# Fitting a minibinder to a strand and helix of dynein light chain

A site made of a β-strand beside a helix poses a mixed chemical problem. The strand offers backbone groups that need well-aligned hydrogen-bond partners, while the surrounding side chains mingle greasy patches with polar and charged groups. A binder has to cover the greasy parts without stranding the polar ones away from water.

The target here is a dynein light chain from Cyprinoidei, and the binder is a 63-residue minibinder. Every structure and binding effect described is computed, and none is measured.

Target sequence: MARSSIVIHNAVMSDEMQREALQCALLAVNMYQNASGIATYIAKEFDRKYQRTWHCVVGNTFSSYVQHTSNSYMFFSVSDKNILLFKTG

Starting binder sequence: SNVLRLEIDQEMLYAARTPEQWATFRRRSRARVRRNLSGAAREKALEIVDSFRAAFEKRVAAQ

Folding the sequences together gives this model.
Amino acid sequence: MARSSIVIHNAVMSDEMQREALQCALLAVNMYQNASGIATYIAKEFDRKYQRTWHCVVGNTFSSYVQHTSNSYMFFSVSDKNILLFKTG
Amino acid sequence: SNVLRLEIDQEMLYAARTPEQWATFRRRSRARVRRNLSGAAREKALEIVDSFRAAFEKRVAAQ
């Protein structure tokens, strides 16, 4: 039985929004095979559900520093994909 | 830091088509959480597992 790891590395975001981010990411990795498609799906869903403007970065290994609005930052992973999600504006 | 680790059977989640299959995925996932986590981390992980019901419902509705 294959298992997938979900890891929340750091979050400055409500628990509800964290659950929404994980749900979106699970849907995205199932629908898209490439990082660009996954990132686009998540960012657009968060723009639709919450006040814009959301940004999403997907990759295997990266470092980042970003400025973000309050309570709008999450760094997490689904399997081997690291996902950075944050809001500006 | 909000470090949390959760393992799920992603293939079982995506293969689920009936309420019974969803219930099986949920039951097994929650049992794994209860075995592996405790305290606030356990409670947060249980809520995360339950929230995947929305993903199941969207897939079933799309069929």

The binder's strand pairs with the target strand running from Ser4 to Ile8, while its first and third helices meet the target helix that carries Leu22, Leu26 and Leu27. Each trial makes one edit to the current lead, the best design so far, and is judged against it. At first, that is the starting design.

## Where the strands meet the helices

Trial 1. The Ile8Ala variant, modelled in complex with the target, is seemingly a far weaker binder. On the binder's strand, Ile8 makes a backbone hydrogen bond with target Ser4 and rests its side chain against target Ile6 and Leu26. Alanine keeps the hydrogen bond but reaches neither side chain. This suggests that backbone pairing cannot make up for the missing hydrophobic bulk, and isoleucine stays.

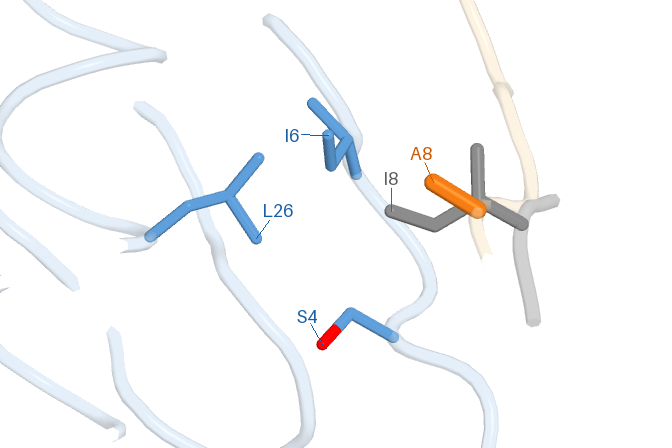
Ile8Ala is shown with the old side chain in gray, the new one in orange, and target Ser4, Ile6 and Leu26 in blue. Throughout, dashed lines are the polar contacts of just the one model drawn; the text goes by what most predictions agree on, which may be fewer bonds.

Trial 2. Let's talk about Phe52Trp. It is predicted to leave binding about the same. Phe52, on the binder's third helix, lies against target Ile6, Leu22 and Leu26, and tryptophan trades Leu22 for Gln23. Meanwhile binder Leu6 parts from target Ile6, binder Ile8 parts from target Leu26, and binder Ser51 loses its backbone hydrogen bond to target Gln23. The larger ring seems to fit at some cost to its neighbours, and the current lead keeps phenylalanine.

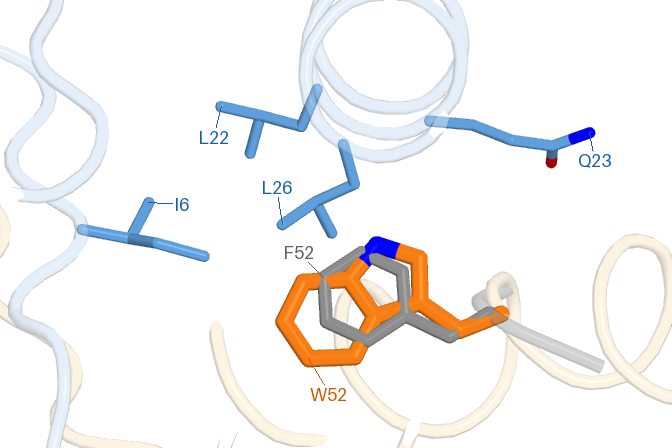
Phe52Trp is shown with target Ile6, Leu22, Gln23 and Leu26.

Trial 3. Per the model, Leu6Ala probably lowers affinity for the target sharply. The backbone hydrogen bond between this binder strand position and target Ile6 survives, but the side-chain contact disappears, and binder Phe52 also loses touch with Ile6. Farther off, binder Asp9 leaves target Met1, and binder Tyr14 exchanges its hydrogen bond to the target Leu26 backbone for contact with Leu27. Leucine likely helps hold together a hydrophobic cluster around target Ile6, and it is retained.

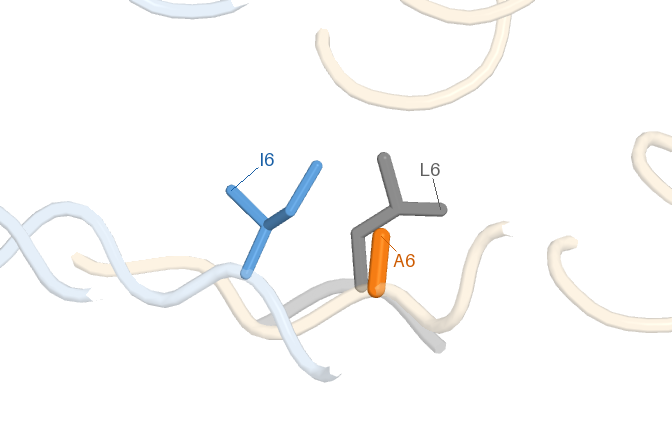
Leu6Ala is shown beside target Ile6.

Trial 4. Ile8Ser, when placed in the current lead, shifts predicted binding very unfavorably. The variant cannot be placed reliably on the target, so there are no new contacts to interpret. Serine is small and polar, a poor substitute for a side chain that spans target Ile6 and Leu26. Together with the alanine result, this points to a need for nonpolar bulk at binder position 8, and the edit is dropped.

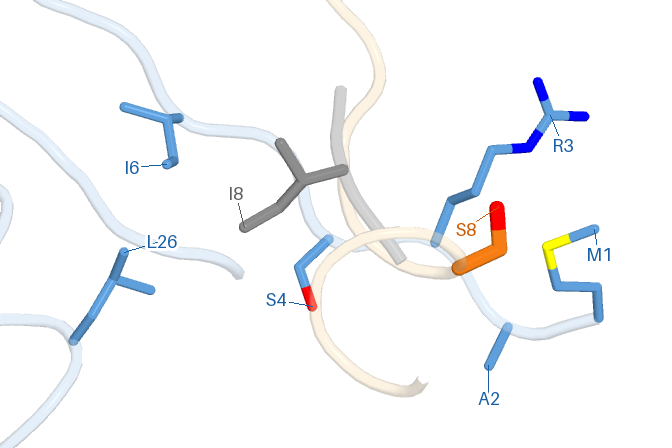
Ile8Ser is overlaid on the earlier design's pose, near target residues including Ser4, Ile6 and Leu26.

## The third helix beside target Leu27

Trial 5. The modelled Ala55Glu variant is seemingly no different as a binder. Glutamate touches target Leu27 just as alanine does. Binder Lys58 moves away from the like-charged target Arg48, but binder Glu47 comes near the like-charged target Asp15, and binder Leu4 loses its packing against target Ile8. These changes may roughly cancel, and the edit is not carried forward.

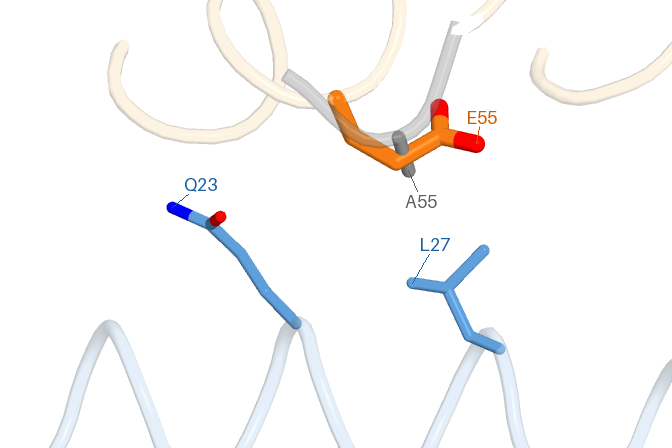
Ala55Glu is shown with target Gln23 and Leu27.

## Polar side chains along the strand

Trial 6. Consider Arg5Lys, which makes no real difference to predicted binding. Arg5 on the binder's strand leans on target Val7, and lysine does the same. Both carry a positive charge at the end of a hydrocarbon stem, and that stem is probably what suits valine. The current lead keeps arginine.

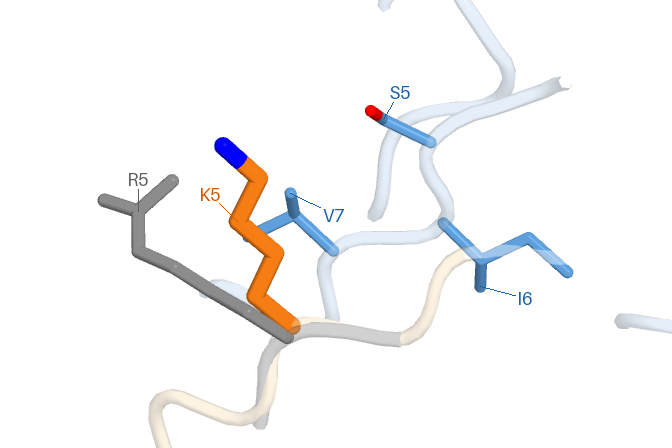
Arg5Lys is shown across from target Ser5, Ile6 and Val7.

Trial 7. Per the model, Arg5Glu probably does not alter affinity for the target. Glutamate also lies against target Val7, although binder Asp9 loses contact with target Met1. Reversing a charge is a useful test: since arginine, lysine and glutamate fare alike, the sign of the charge appears unimportant here. Arginine again stays.

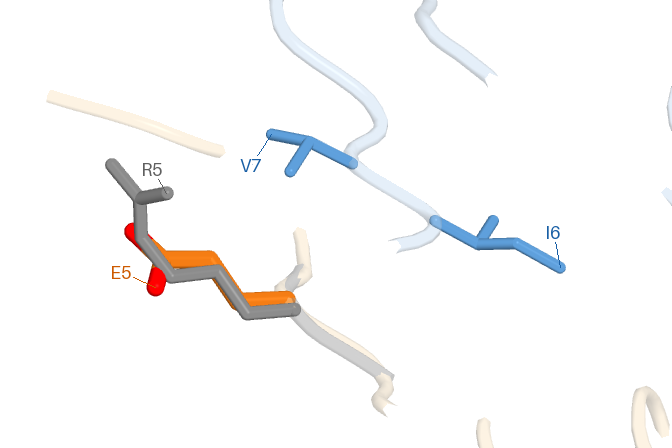
Arg5Glu is shown with target Ile6 and Val7.

Trial 8. Placed in the current lead, Glu7Tyr shifts computed binding unfavorably. Binder Glu7 only grazes target Arg3, Ser4 and Ser5, and tyrosine merely brushes Ser4. Nearby, binder Gln10 swaps its hydrogen bond with target Ser4 for one to the Ser79 backbone and meets target Ile6. Binder Ile8 gains a hydrogen bond to target Ser4 but leaves Leu26, and binder Asp9 leaves target Met1.

These mixed changes do not clearly explain the result. Glutamate, which is kept, may help through its negative charge in a region where target Arg3 lies close to binder Arg32.

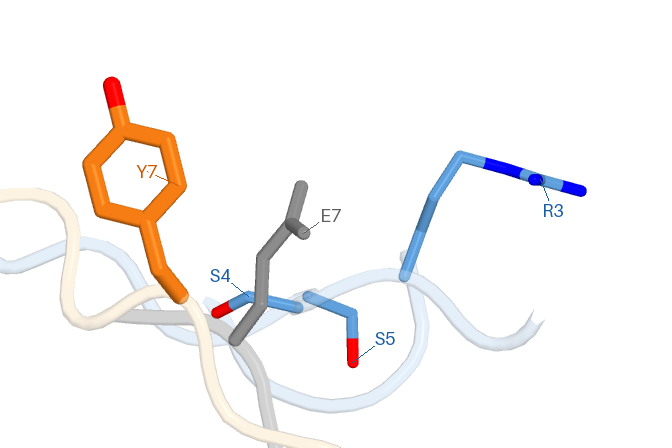
Glu7Tyr is shown near target Arg3, Ser4 and Ser5.

## Around the ends of the target strand

Trial 9. In the modelled complex, the Ile48Met variant seems to bind about as well as the current lead. Ile48, on the binder's third helix, touches target Leu22. The longer, more flexible methionine keeps that contact and also reaches target Ile8. An added contact need not bring a benefit, perhaps because pinning down a flexible side chain has its own cost. Isoleucine remains.

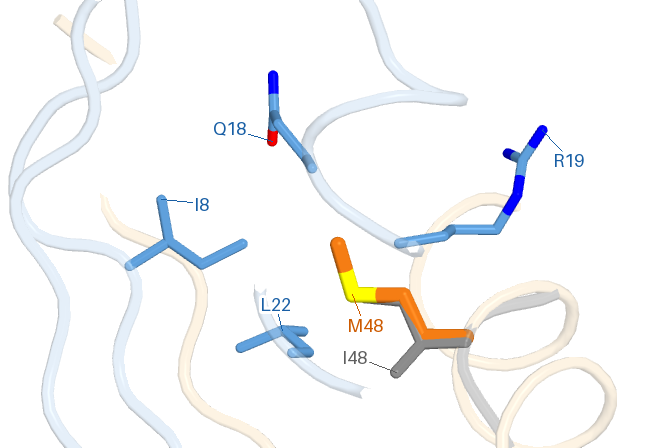
Ile48Met is shown among target Ile8, Gln18, Arg19 and Leu22.

Trial 10. Let's turn to Asn2Trp. It leaves expected binding essentially unchanged. Asn2, in the loop before the binder's strand, hydrogen-bonds to the backbone of target Ala11. Tryptophan gives that up and settles against target Val7, while binder Leu4 loses its packing with target Ile8. The exchange appears to be an even one, and it is not adopted.

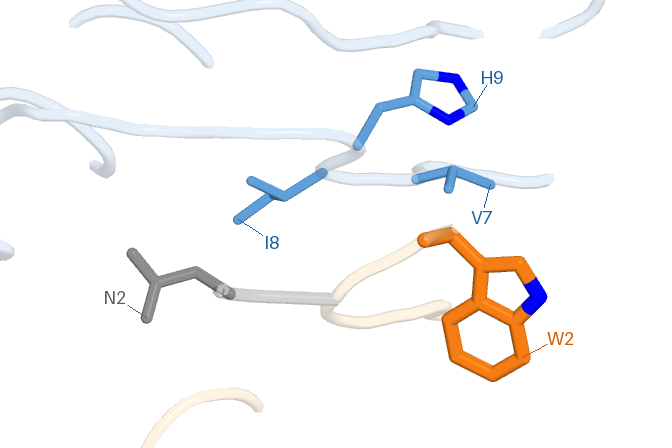
Asn2Trp is shown near target Val7, Ile8 and His9, with the old binder superimposed on the new pose.

Trial 11. According to the model, Glu7Ala probably lowers affinity. Like glutamate, alanine has only marginal contact with the target, here at Arg3 and Ser4. Yet packing loosens along the strand: binder Leu4, Leu6 and Ile8 lose side-chain contact with target Ile8, Ile6 and Leu26, respectively. Both a large and a small uncharged replacement fare worse, which suggests that glutamate's charge or hydrogen-bonding ability matters more than its size. Glu7 stays.

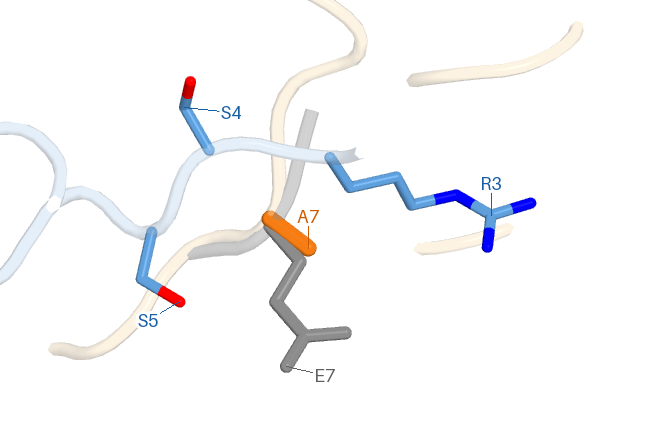
Glu7Ala is shown with target Arg3, Ser4 and Ser5.

Trial 12. Asn2Pro, when placed in the current lead, favorably shifts predicted binding. Proline gives up the hydrogen bond to target Ala11 and only skims target Ile8 and His9. However, its binder neighbour Val3 gains a backbone hydrogen bond with target Ile8, even as binder Leu6 and Asp9 lose their packing with target Ile6 and Met1.

Proline's ring restricts the backbone, and it may set up the start of the strand for pairing in a way that asparagine and tryptophan do not. Asn2Pro joins the current lead.

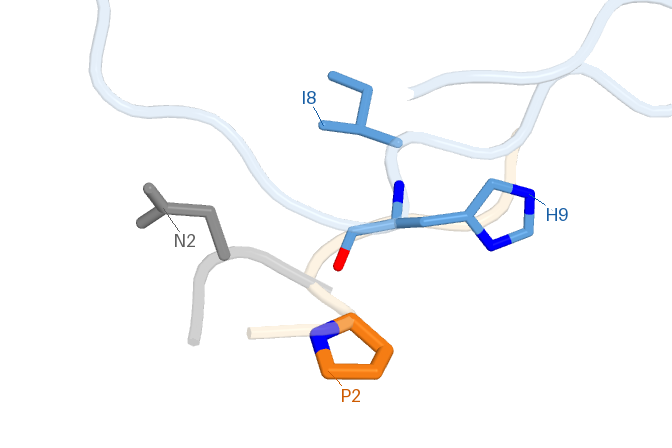
Asn2Pro is shown beside target Ile8 and His9, with the old binder superimposed on the new pose.

## Along the target helix

Trial 13. The Gln10Leu variant, modelled with the target, is seemingly a stronger binder. In the current lead, Gln10 on the binder's first helix hydrogen-bonds to target Ser4 and Ser79 and lies against Ser4 and Leu26. Leucine retains only the packing with Ser4. Binder Ile8 and Phe52 also lose touch with target Leu26 and Leu22, respectively, while binder Lys58 moves away from target Arg48.

The contacts do not readily account for the gain. One possibility is that leucine sheds water more cheaply than an amide beside this partly hydrophobic surface. Gln10Leu is carried forward with Asn2Pro.

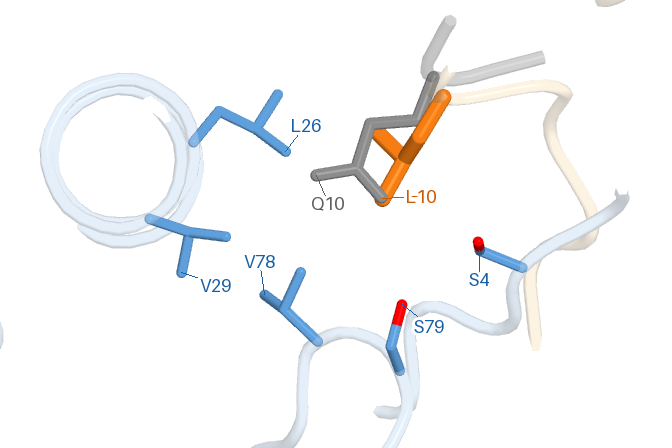
Gln10Leu is shown with target Ser4, Leu26, Val29, Val78 and Ser79.

Trial 14. Now take Glu47Asp, which is predicted to leave binding much as it is. Glu47, on the binder's third helix, forms a salt bridge with target Arg19 that the shorter aspartate does not make. Binder Lys58 also trades one like-charged target neighbour, Lys49, for another, Arg48. The bridge seems to contribute little, as often happens when water competes for both charges. Glutamate is retained.

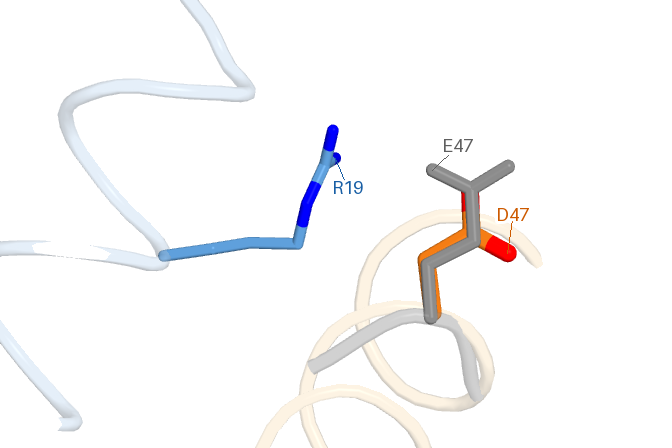
Glu47Asp is shown opposite target Arg19.

Trial 15. Per the model, Ala55Met probably leaves affinity unaltered. Alanine touches only target Leu27, whereas methionine spreads across Gln23, Leu26 and Leu27. Binder Leu6 and Leu10 gain contact with target Ile6 and Leu26, respectively, but binder Lys58 comes off target Leu27. That loss and methionine's flexibility may offset the wider coverage, and the edit is set aside.

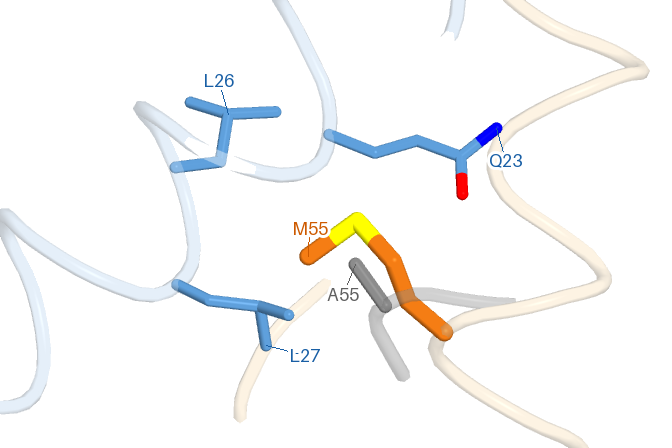
Ala55Met is shown with target Gln23, Leu26 and Leu27.

Trial 16. Introduced into the current lead, Ala55Val shifts computed binding favorably. Valine extends alanine's reach from target Leu27 to Gln23 and Leu26, without displacing binder Lys58. Binder Leu10 meets target Leu26, binder Ser51 gains a hydrogen bond to target Gln23, and binder Phe52 regains target Leu22.

Methionine reaches the same target residues without a benefit, and glutamate brings none either, so shape is the likely difference. A compact, branched side chain may fill this space with little loss of freedom. Ala55Val joins the current lead.

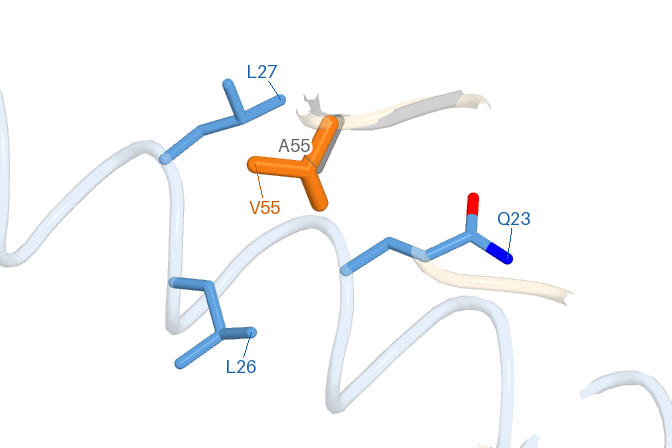
Ala55Val is shown with target Gln23, Leu26 and Leu27.

## The strand opposite target Ile8

Trial 17. The Leu4Met variant, modelled in the complex, is seemingly no different as a binder. Binder Leu4 pairs its backbone with target Ile8 and also nestles against that residue. Methionine preserves both interactions and extends to target Ile6. As at binder position 48, its extra reach brings no apparent advantage, and leucine stays.

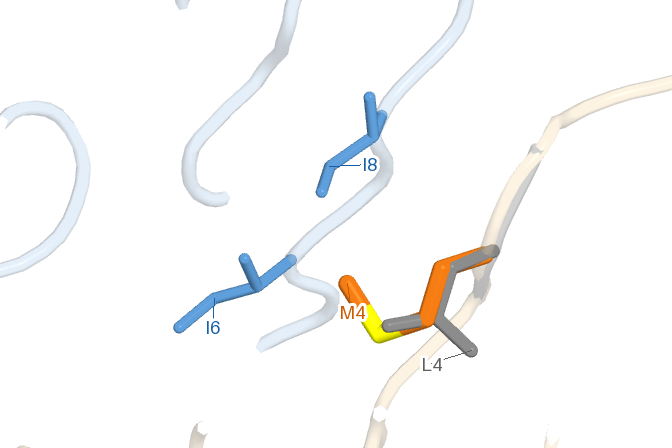
Leu4Met is shown beside target Ile6 and Ile8.

## The interface as a whole

The best design overall carries Asn2Pro, Gln10Leu and Ala55Val. It is predicted to bind far better than the starting design, and its interface is modelled with confidence.

Final binder sequence: SPVLRLEIDLEMLYAARTPEQWATFRRRSRARVRRNLSGAAREKALEIVDSFRAVFEKRVAAQ

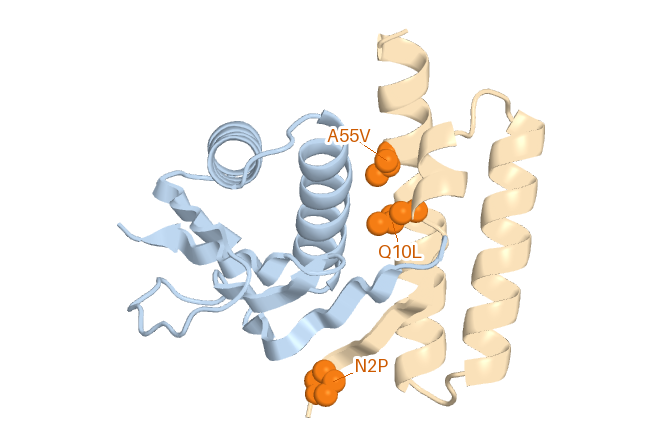
The final complex is shown with the target in pale blue, the binder in pale orange, and the side chains that differ from the start as orange spheres.

The predictions favor a binder strand that pairs with target Ser4, Ile6 and Ile8, backed by hydrophobic side chains covering target Ile6, Leu22, Leu26 and Leu27. Binder Leu6 and Ile8 appear central, with an aromatic ring at position 52 and nonpolar residues at 4 and 48 completing the cover. Around this core, the preferred binder residues are proline at 2, glutamate at 7, leucine at 10 and a compact valine at 55. Binder Tyr14, Lys44 and Arg59 add polar contacts with the target helix, though no trial tests them.

The predictions argue against shrinking binder positions 6 or 8, or replacing Glu7 with alanine or tyrosine. They show little concern for the sign of the charge at position 5 or the salt bridge at 47. Nor do they reward the extra reach of methionine or tryptophan where these are tried, so they appear to favor a close fit over sheer size.